Reshaping a nanobody interface on a GrpB family protein

The target is a GrpB family protein from the Terrabacteria group, possibly a single domain of it: MPGLAAKPVIDIQISVASLEATDAFLGPLTDMGLVYRADNPERTKRYFREPPGQRRTHVHVRQLGSFSQQFPLLFRDYLRCHLSAANEYAAAKRHCAAKFRNDRPGYVQAKDAFVWDIIRRADAWAQHTGWTPGPSDA

The starting design is a 117-residue nanobody: QVQLVESGGGLVQSGDSLRLSCTASGRISNFFFIGWYRQAPGKRRELVADIFVLDKKIYADSVKGRFTISRDNTKDTVYLQMNSLKPEDTAVYYCNAGSRSTDDEYWGKGTQVTVSS

Co-folded model of the target and the binder:
Amino acid sequence: MPGLAAKPVIDIQISVASLEATDAFLGPLTDMGLVYRADNPERTKRYFREPPGQRRTHVHVRQLGSFSQQFPLLFRDYLRCHLSAANEYAAAKRHCAAKFRNDRPGYVQAKDAFVWDIIRRADAWAQHTGWTPGPSDA
Amino acid sequence: QVQLVESGGGLVQSGDSLRLSCTASGRISNFFFIGWYRQAPGKRRELVADIFVLDKKIYADSVKGRFTISRDNTKDTVYLQMNSLKPEDTAVYYCNAGSRSTDDEYWGKGTQVTVSS
Repeated sequence: MPGLAAKPVIDIQISVASLEATDAFLGPLTDMGLVYRADNPERTKRYFREPPGQRRTHVHVRQLGSFSQQFPLLFRDYLRCHLSAANEYAAAKRHCAAKFRNDRPGYVQAKDAFVWDIIRRADAWAQHTGWTPGPSDA
Repeated sequence: QVQLVESGGGLVQSGDSLRLSCTASGRISNFFFIGWYRQAPGKRRELVADIFVLDKKIYADSVKGRFTISRDNTKDTVYLQMNSLKPEDTAVYYCNAGSRSTDDEYWGKGTQVTVSS
């Protein structure tokens, strides 16, 4: 999001060939001191946090080529390159916040329509320009 | 400025149907959302139905299964088909829309719907 101050949180994305081949990443990550959050309900990724007392670090392990891996990067990159789309996204969020101030489910449904609209445009842009995901780190 | 003009209100009996129309003076494809609110005497204005980009529709729980929102971009018109009307549906119905690219919102003057028992 242009113009917003970032929180002091390290946010790392790691791409692996298979989330089901846990031996490839679980041991190495826990040996580095990261704490596996096996209780995380989102099964399109695996989630690790910093050791107690360390700098706040969110580590997301996602399958290479999956929608979960590519969508956030494509969305971010498209909005960075398209001021009019970024303005539309900001306006849509403000409309939704005003309409659904006390209705979180309604807000999410309305915002999803706009996110879908943006991702369809971003996908067309990616196909035209040859966009690929950048490095897996933040 | 965009103007929204409602029509199709009236007096009907419980169980009847009505179709409301909202015609915009500009292109409805330029809206992020367009839809309907209603206000009964002494009550707060409440959302009835909205249609968003990509034809995403949201309905109030009290009207789900009875009301259907739709649009015709060639006529710049949004419709509310209201079936199985109840006395509780009695209200002034307002068309409401929000700009796709700005914070601007627009409201119609409203059309009265009265459902007698």

Numbering runs sequentially along each chain rather than following an antibody scheme. All structures and effects on binding are computed, not measured.

The nanobody sits on a largely helical surface. Its CDR1 residues Phe32 and Phe33 lie against target His95, while Tyr37, Asp50 and Asn96 make polar bonds to target Lys99. CDR2 covers target Phe100 and the helix from Gln109 to Arg120. In CDR3, Arg100 forms salt bridges with target Glu88 and Asp117, and Asp103 pairs with target Arg94. Each round edits the parent sequence, the best design so far, and only an improvement replaces it.

Round 1. F32Q+S99T is expected to enhance affinity. In CDR1, Gln32 gives up the ring's contacts with target His95 and Cys96, keeps Ala92 and Phe114, and hydrogen-bonds to the Glu88 backbone. Binder position 99 loses its backbone bond to target His95, while Phe52 and Val53 now reach target Phe114. Removing the ring may let CDR2 settle closer, although neither edit is tested alone. Both are carried forward.

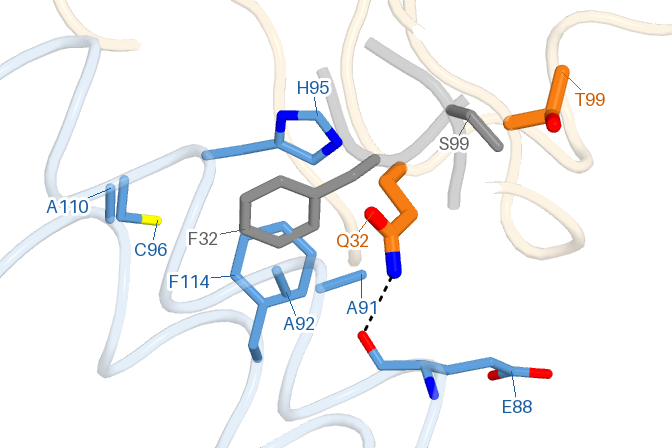
F32Q+S99T near target Glu88, Ala92, His95 and Phe114, with old side chains gray, new ones orange and target residues blue. In every panel, a dashed line is a polar contact in that particular model; the text counts only contacts that most of the models share.

Round 2. For D50E+E105F, the predicted effect is strongly negative, and no reliable complex emerges. In the parent, Asp50 pairs with target Lys99 and Glu105 hydrogen-bonds to target His95. Glutamate at 50 keeps the charge but may overreach, while phenylalanine at 105 has no side-chain group for that hydrogen bond.

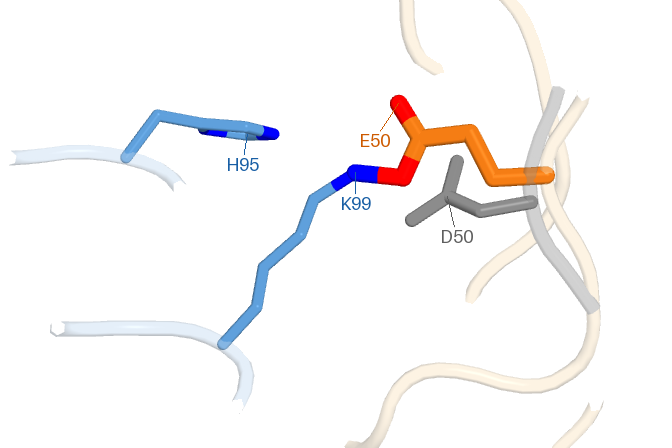
D50E with target His95 and Lys99.

Round 3. Q32F+S101T is expected to reduce affinity sharply. The restored Phe32 regains its original contacts but lacks the bond to the target Glu88 backbone. Thr101 now touches Glu88, while binder Arg100 stops packing there. Binder Phe52 and Val53 lose target Phe114, which suggests that a ring at 32 competes with CDR2 for that surface.

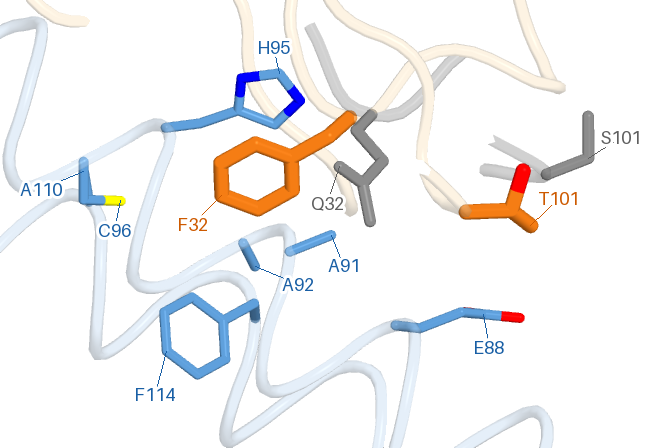
Q32F+S101T beside target Glu88, Ala92, His95 and Phe114.

Round 4. The predicted effect of F52W+V53P+D103G is positive. In CDR2, Trp52 retains target Lys99, Phe100, Ala110 and Phe114 and extends to Cys96, plausibly filling this mostly nonpolar patch better. Pro53 keeps valine's contacts. Gly103 gives up the salt bridge to target Arg94 but preserves a backbone bond to His95. Binder Lys56 gains a hydrogen bond to target Gln109, while Gln32 retains only target Ala92. The edits share the credit and all enter the parent sequence.

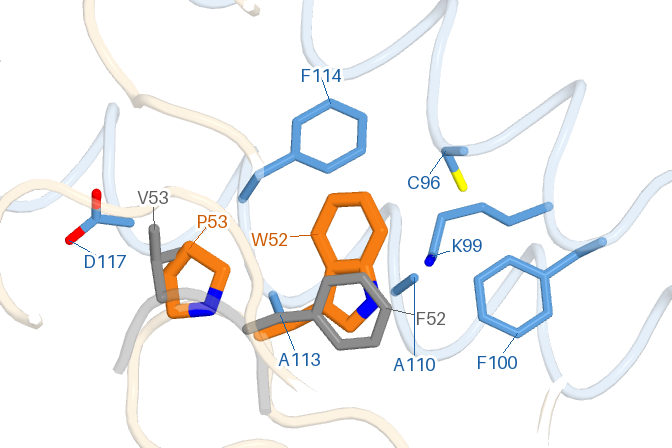
F52W+V53P with target Cys96, Phe100, Ala110, Ala113 and Phe114.

Round 5. D50V+P53F is expected to reduce affinity greatly, leaving the binding mode uncertain. Valine cannot replace the salt bridge from Asp50 to target Lys99. Phenylalanine may also be too large where Pro53 lies against target Ala113, Phe114 and Asp117.

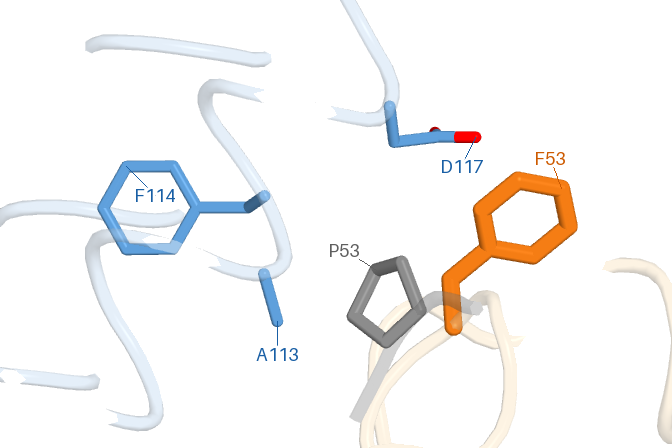
P53F laid onto the parent's pose, with target Ala113, Phe114 and Asp117.

Round 6. With P53R+N96Q+G103S, the predicted effect is strongly negative. Arg53 forms a salt bridge to target Asp117 but leaves Ala113 and Phe114, and binder Arg100 loses its own bridge to Asp117. Gln96 still bonds to target Lys99, and Ser103 exchanges the backbone bond to target His95 for contact with Arg94. The new ion pair appears merely to displace an old one, at the cost of nonpolar packing.

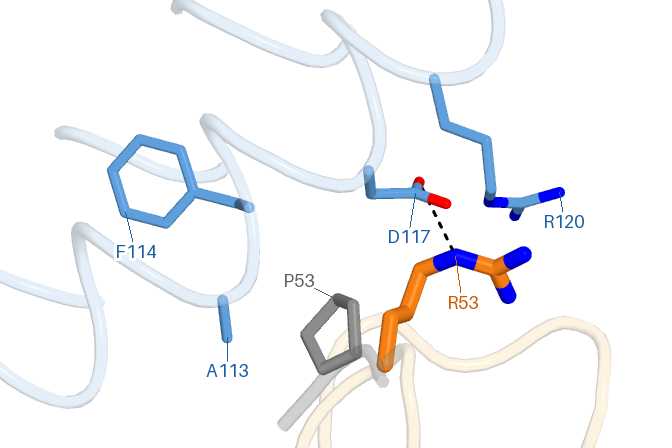
P53R with target Ala113, Phe114, Asp117 and Arg120.

Round 7. L54M+K56H+R100Y is expected to reduce affinity severely, and the model cannot place the nanobody with confidence. The edits disturb Leu54 against target Trp116, Asp117 and Arg120, the bond from Lys56 to target Gln109, and the salt bridges of Arg100. Neutral tyrosine cannot pair with the acidic target Glu88 and Asp117, a plausible but unisolated cause.

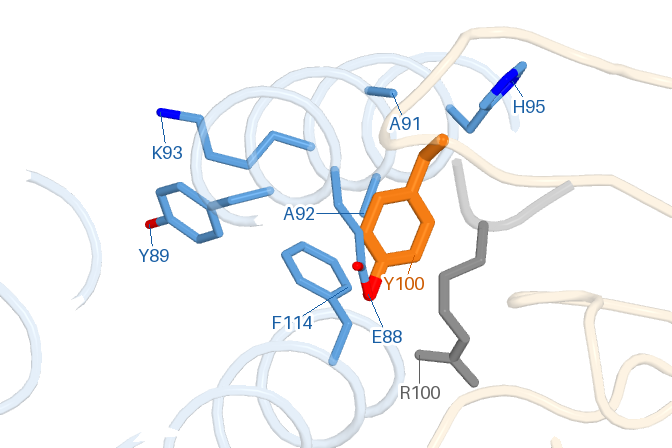
R100Y laid onto the parent's pose, near target Glu88, Ala92 and Phe114.

Round 8. F33L+P53Y has a large negative predicted effect, with no dependable docking. Leucine lacks the flat face that Phe33 presents to target His95 and Lys99. Tyrosine at 53 probably crowds the target helix around Ala113.

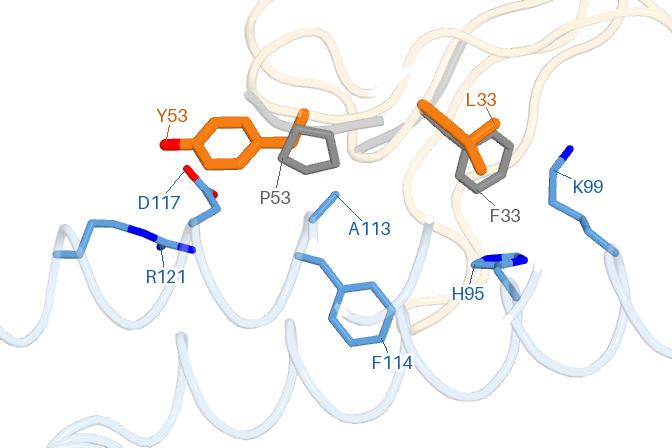
F33L+P53Y laid onto the parent's pose, with target His95, Lys99, Ala113 and Asp117.

Round 9. Q32Y+P53R+N96E is expected to reduce affinity substantially, and the resulting complex is too uncertain to interpret. A ring returns at 32, beside target Ala92, and a long side chain replaces Pro53. Glu96 could in principle pair with target Lys99, but it may also repel binder Asp50, which already does so.

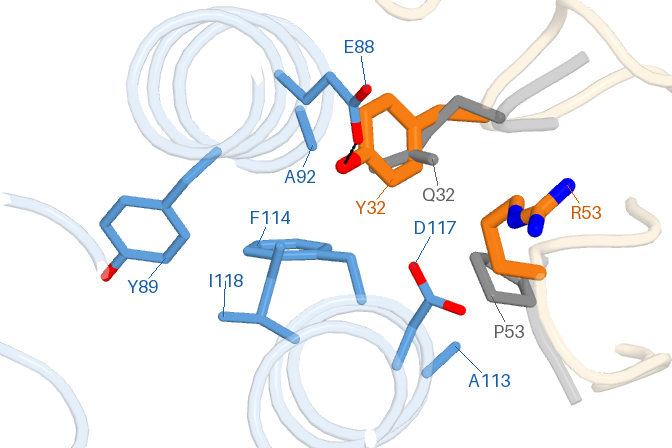
Q32Y+P53R near target Glu88, Ala92, Phe114 and Asp117.

Round 10. The predicted effect of W52F+P53T+G103D is strongly negative. Phe52 no longer reaches target Cys96, Thr53 lacks the contact with target Asp117, and Lys56 loses its bond to target Gln109. Asp103 trades the backbone bond to target His95 for a salt bridge with Arg94. Binder Gln32 and Glu105 regain hydrogen bonds, but these apparently do not offset the losses.

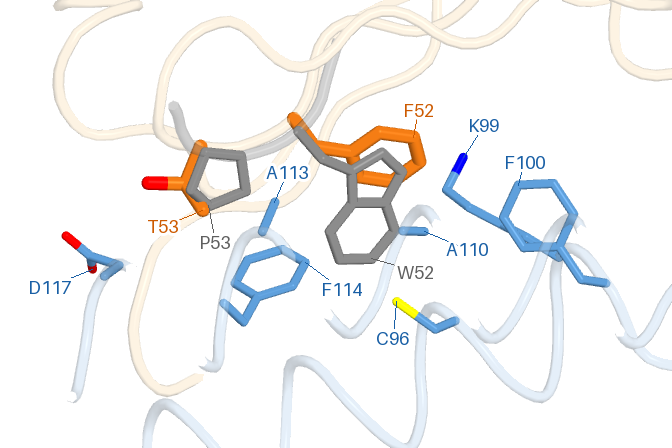
W52F+P53T with target Cys96, Phe100, Ala110, Phe114 and Asp117.

Round 11. I58S+N96Q+G103V is expected to reduce affinity steeply, and no trustworthy arrangement is found. Small, polar serine is a poor substitute for Ile58 against target Phe100, Gln109 and Ala110. Gln96 lengthens a partner of target Lys99, and Val103 may restrict the backbone that bonds to target His95. Their separate contributions are unknown.

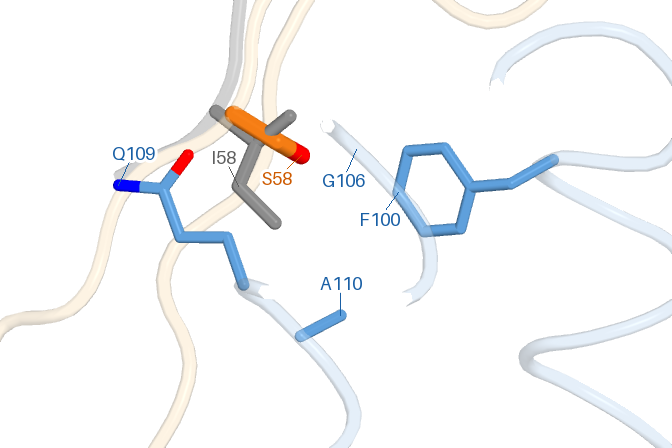
I58S with target Phe100, Gly106, Gln109 and Ala110.

Round 12. W52F+P53T gives a strongly negative predicted effect and an unresolved binding mode. Gly103 is intact here, so the CDR2 pair is enough to cause a loss like that of round 10. The smaller ring presumably covers less of the patch around target Cys96, and threonine lacks proline's rigidity.

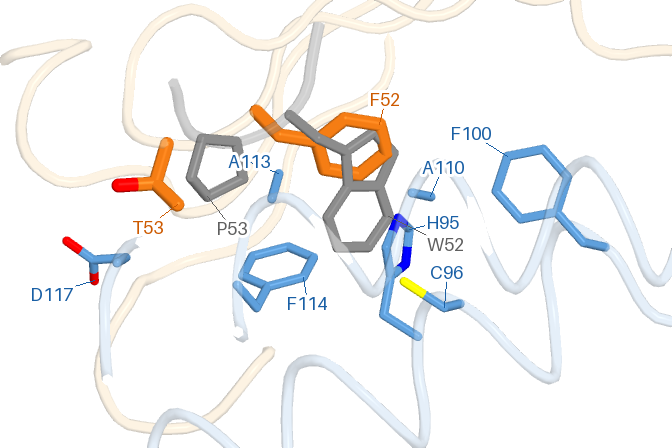
W52F+P53T near target His95, Cys96, Ala113 and Phe114.

Round 13. Q32L+P53T is expected to leave affinity essentially unchanged, so the parent sequence stays. Leu32 lies against target Glu88, Ala91 and Ala92. Thr53 hydrogen-bonds to the backbone of target Ala113 and Phe114 and touches Asp117. Threonine thus seems acceptable beside Trp52, pointing to W52F as the main liability in rounds 10 and 12, although Leu32 could be masking a cost.

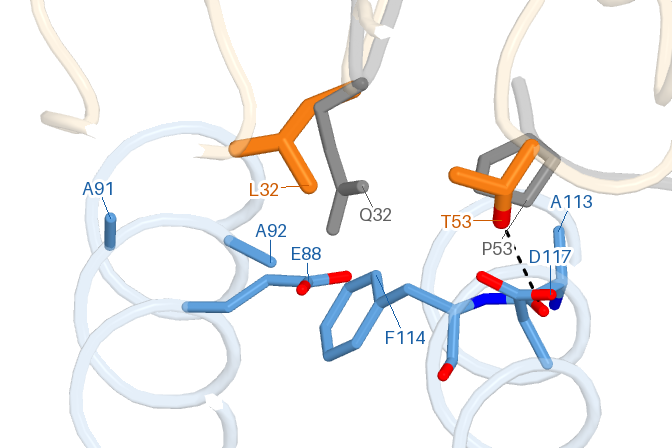
Q32L+P53T with target Glu88, Ala91, Ala92, Ala113 and Phe114.

Round 14. For F33P+G103Q, the predicted effect is heavily negative, with no credible complex. Both positions meet target His95 in the parent. Proline removes the aromatic ring at 33 and may distort CDR1, while glutamine may disfavor the CDR3 conformation that glycine allows.

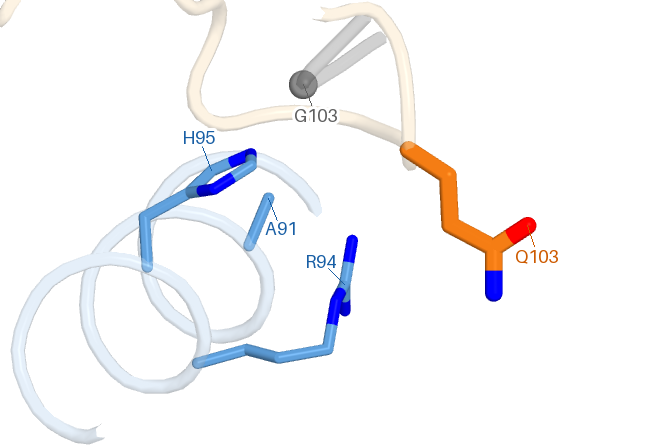
G103Q laid onto the parent's pose, with target Ala91, Arg94 and His95.

Round 15. P53Y+N96L is expected to reduce affinity greatly, and the nanobody's placement is unreliable. Leucine cannot accept the hydrogen bond that Asn96 takes from target Lys99, and tyrosine again brings bulk against target Ala113 and Phe114. Either could account for the loss.

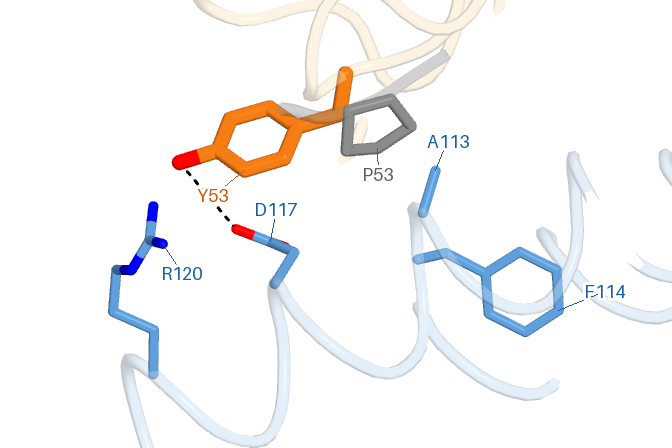
P53Y with target Ala113, Phe114, Asp117 and Arg120.

Round 16. The predicted effect of Q32I+R100H is negative. Ile32 adds contact with target Ala91 while keeping Ala92. His100 still touches target Glu88 but loses the salt bridges to it and to Asp117, and binder Glu105 leaves target His95. The lost charge pairing probably outweighs any relief from repulsion by target Arg121.

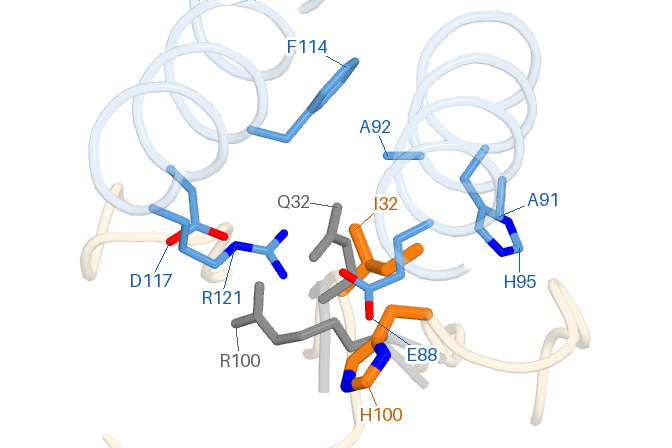
Q32I+R100H with target Glu88, Ala92, Asp117 and Arg121.

The best design is that of round 4, carrying F32Q+F52W+V53P+S99T+D103G. Its modelled interface is confident, and it is expected to bind much more strongly than the starting design.

Its sequence is: QVQLVESGGGLVQSGDSLRLSCTASGRISNFQFIGWYRQAPGKRRELVADIWPLDKKIYADSVKGRFTISRDNTKDTVYLQMNSLKPEDTAVYYCNAGTRSTGDEYWGKGTQVTVSS

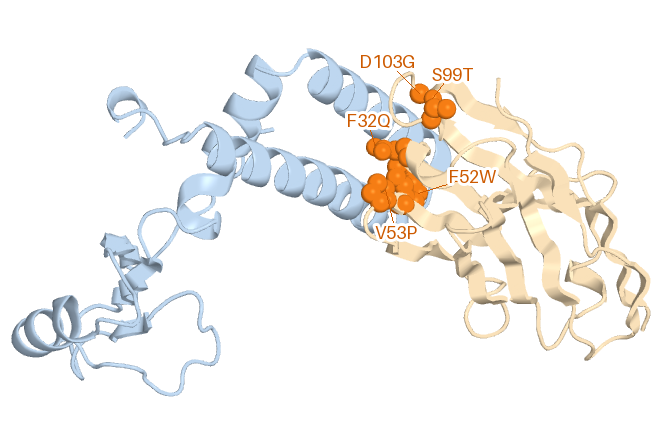
The final complex, with the target pale blue, the binder pale orange and side chains that differ from the start as orange spheres.

The predictions favor a binder that surrounds target Lys99 with polar partners, here Tyr37, Asp50 and Asn96, and covers the neighboring surface with nonpolar ones. Binder position 52 is best served by tryptophan, spanning target Cys96, Phe100, Ala110 and Phe114, with Phe33, Leu47, Leu54 and Ile58 packing around it. Position 53 suits a compact residue such as proline or threonine, and position 32 accepts glutamine or leucine. Lys56 supplies a hydrogen bond to target Gln109, Arg100 a positive charge for target Glu88 and Asp117, and Gly103 a backbone bond to target His95.

The predictions argue against rings at 32, aromatic residues or arginine at 53, a smaller ring at 52, loss of the charge at 100, and changes to the partners of target Lys99. Because every round combines edits, these preferences are inferences, firmest where the same pattern recurs.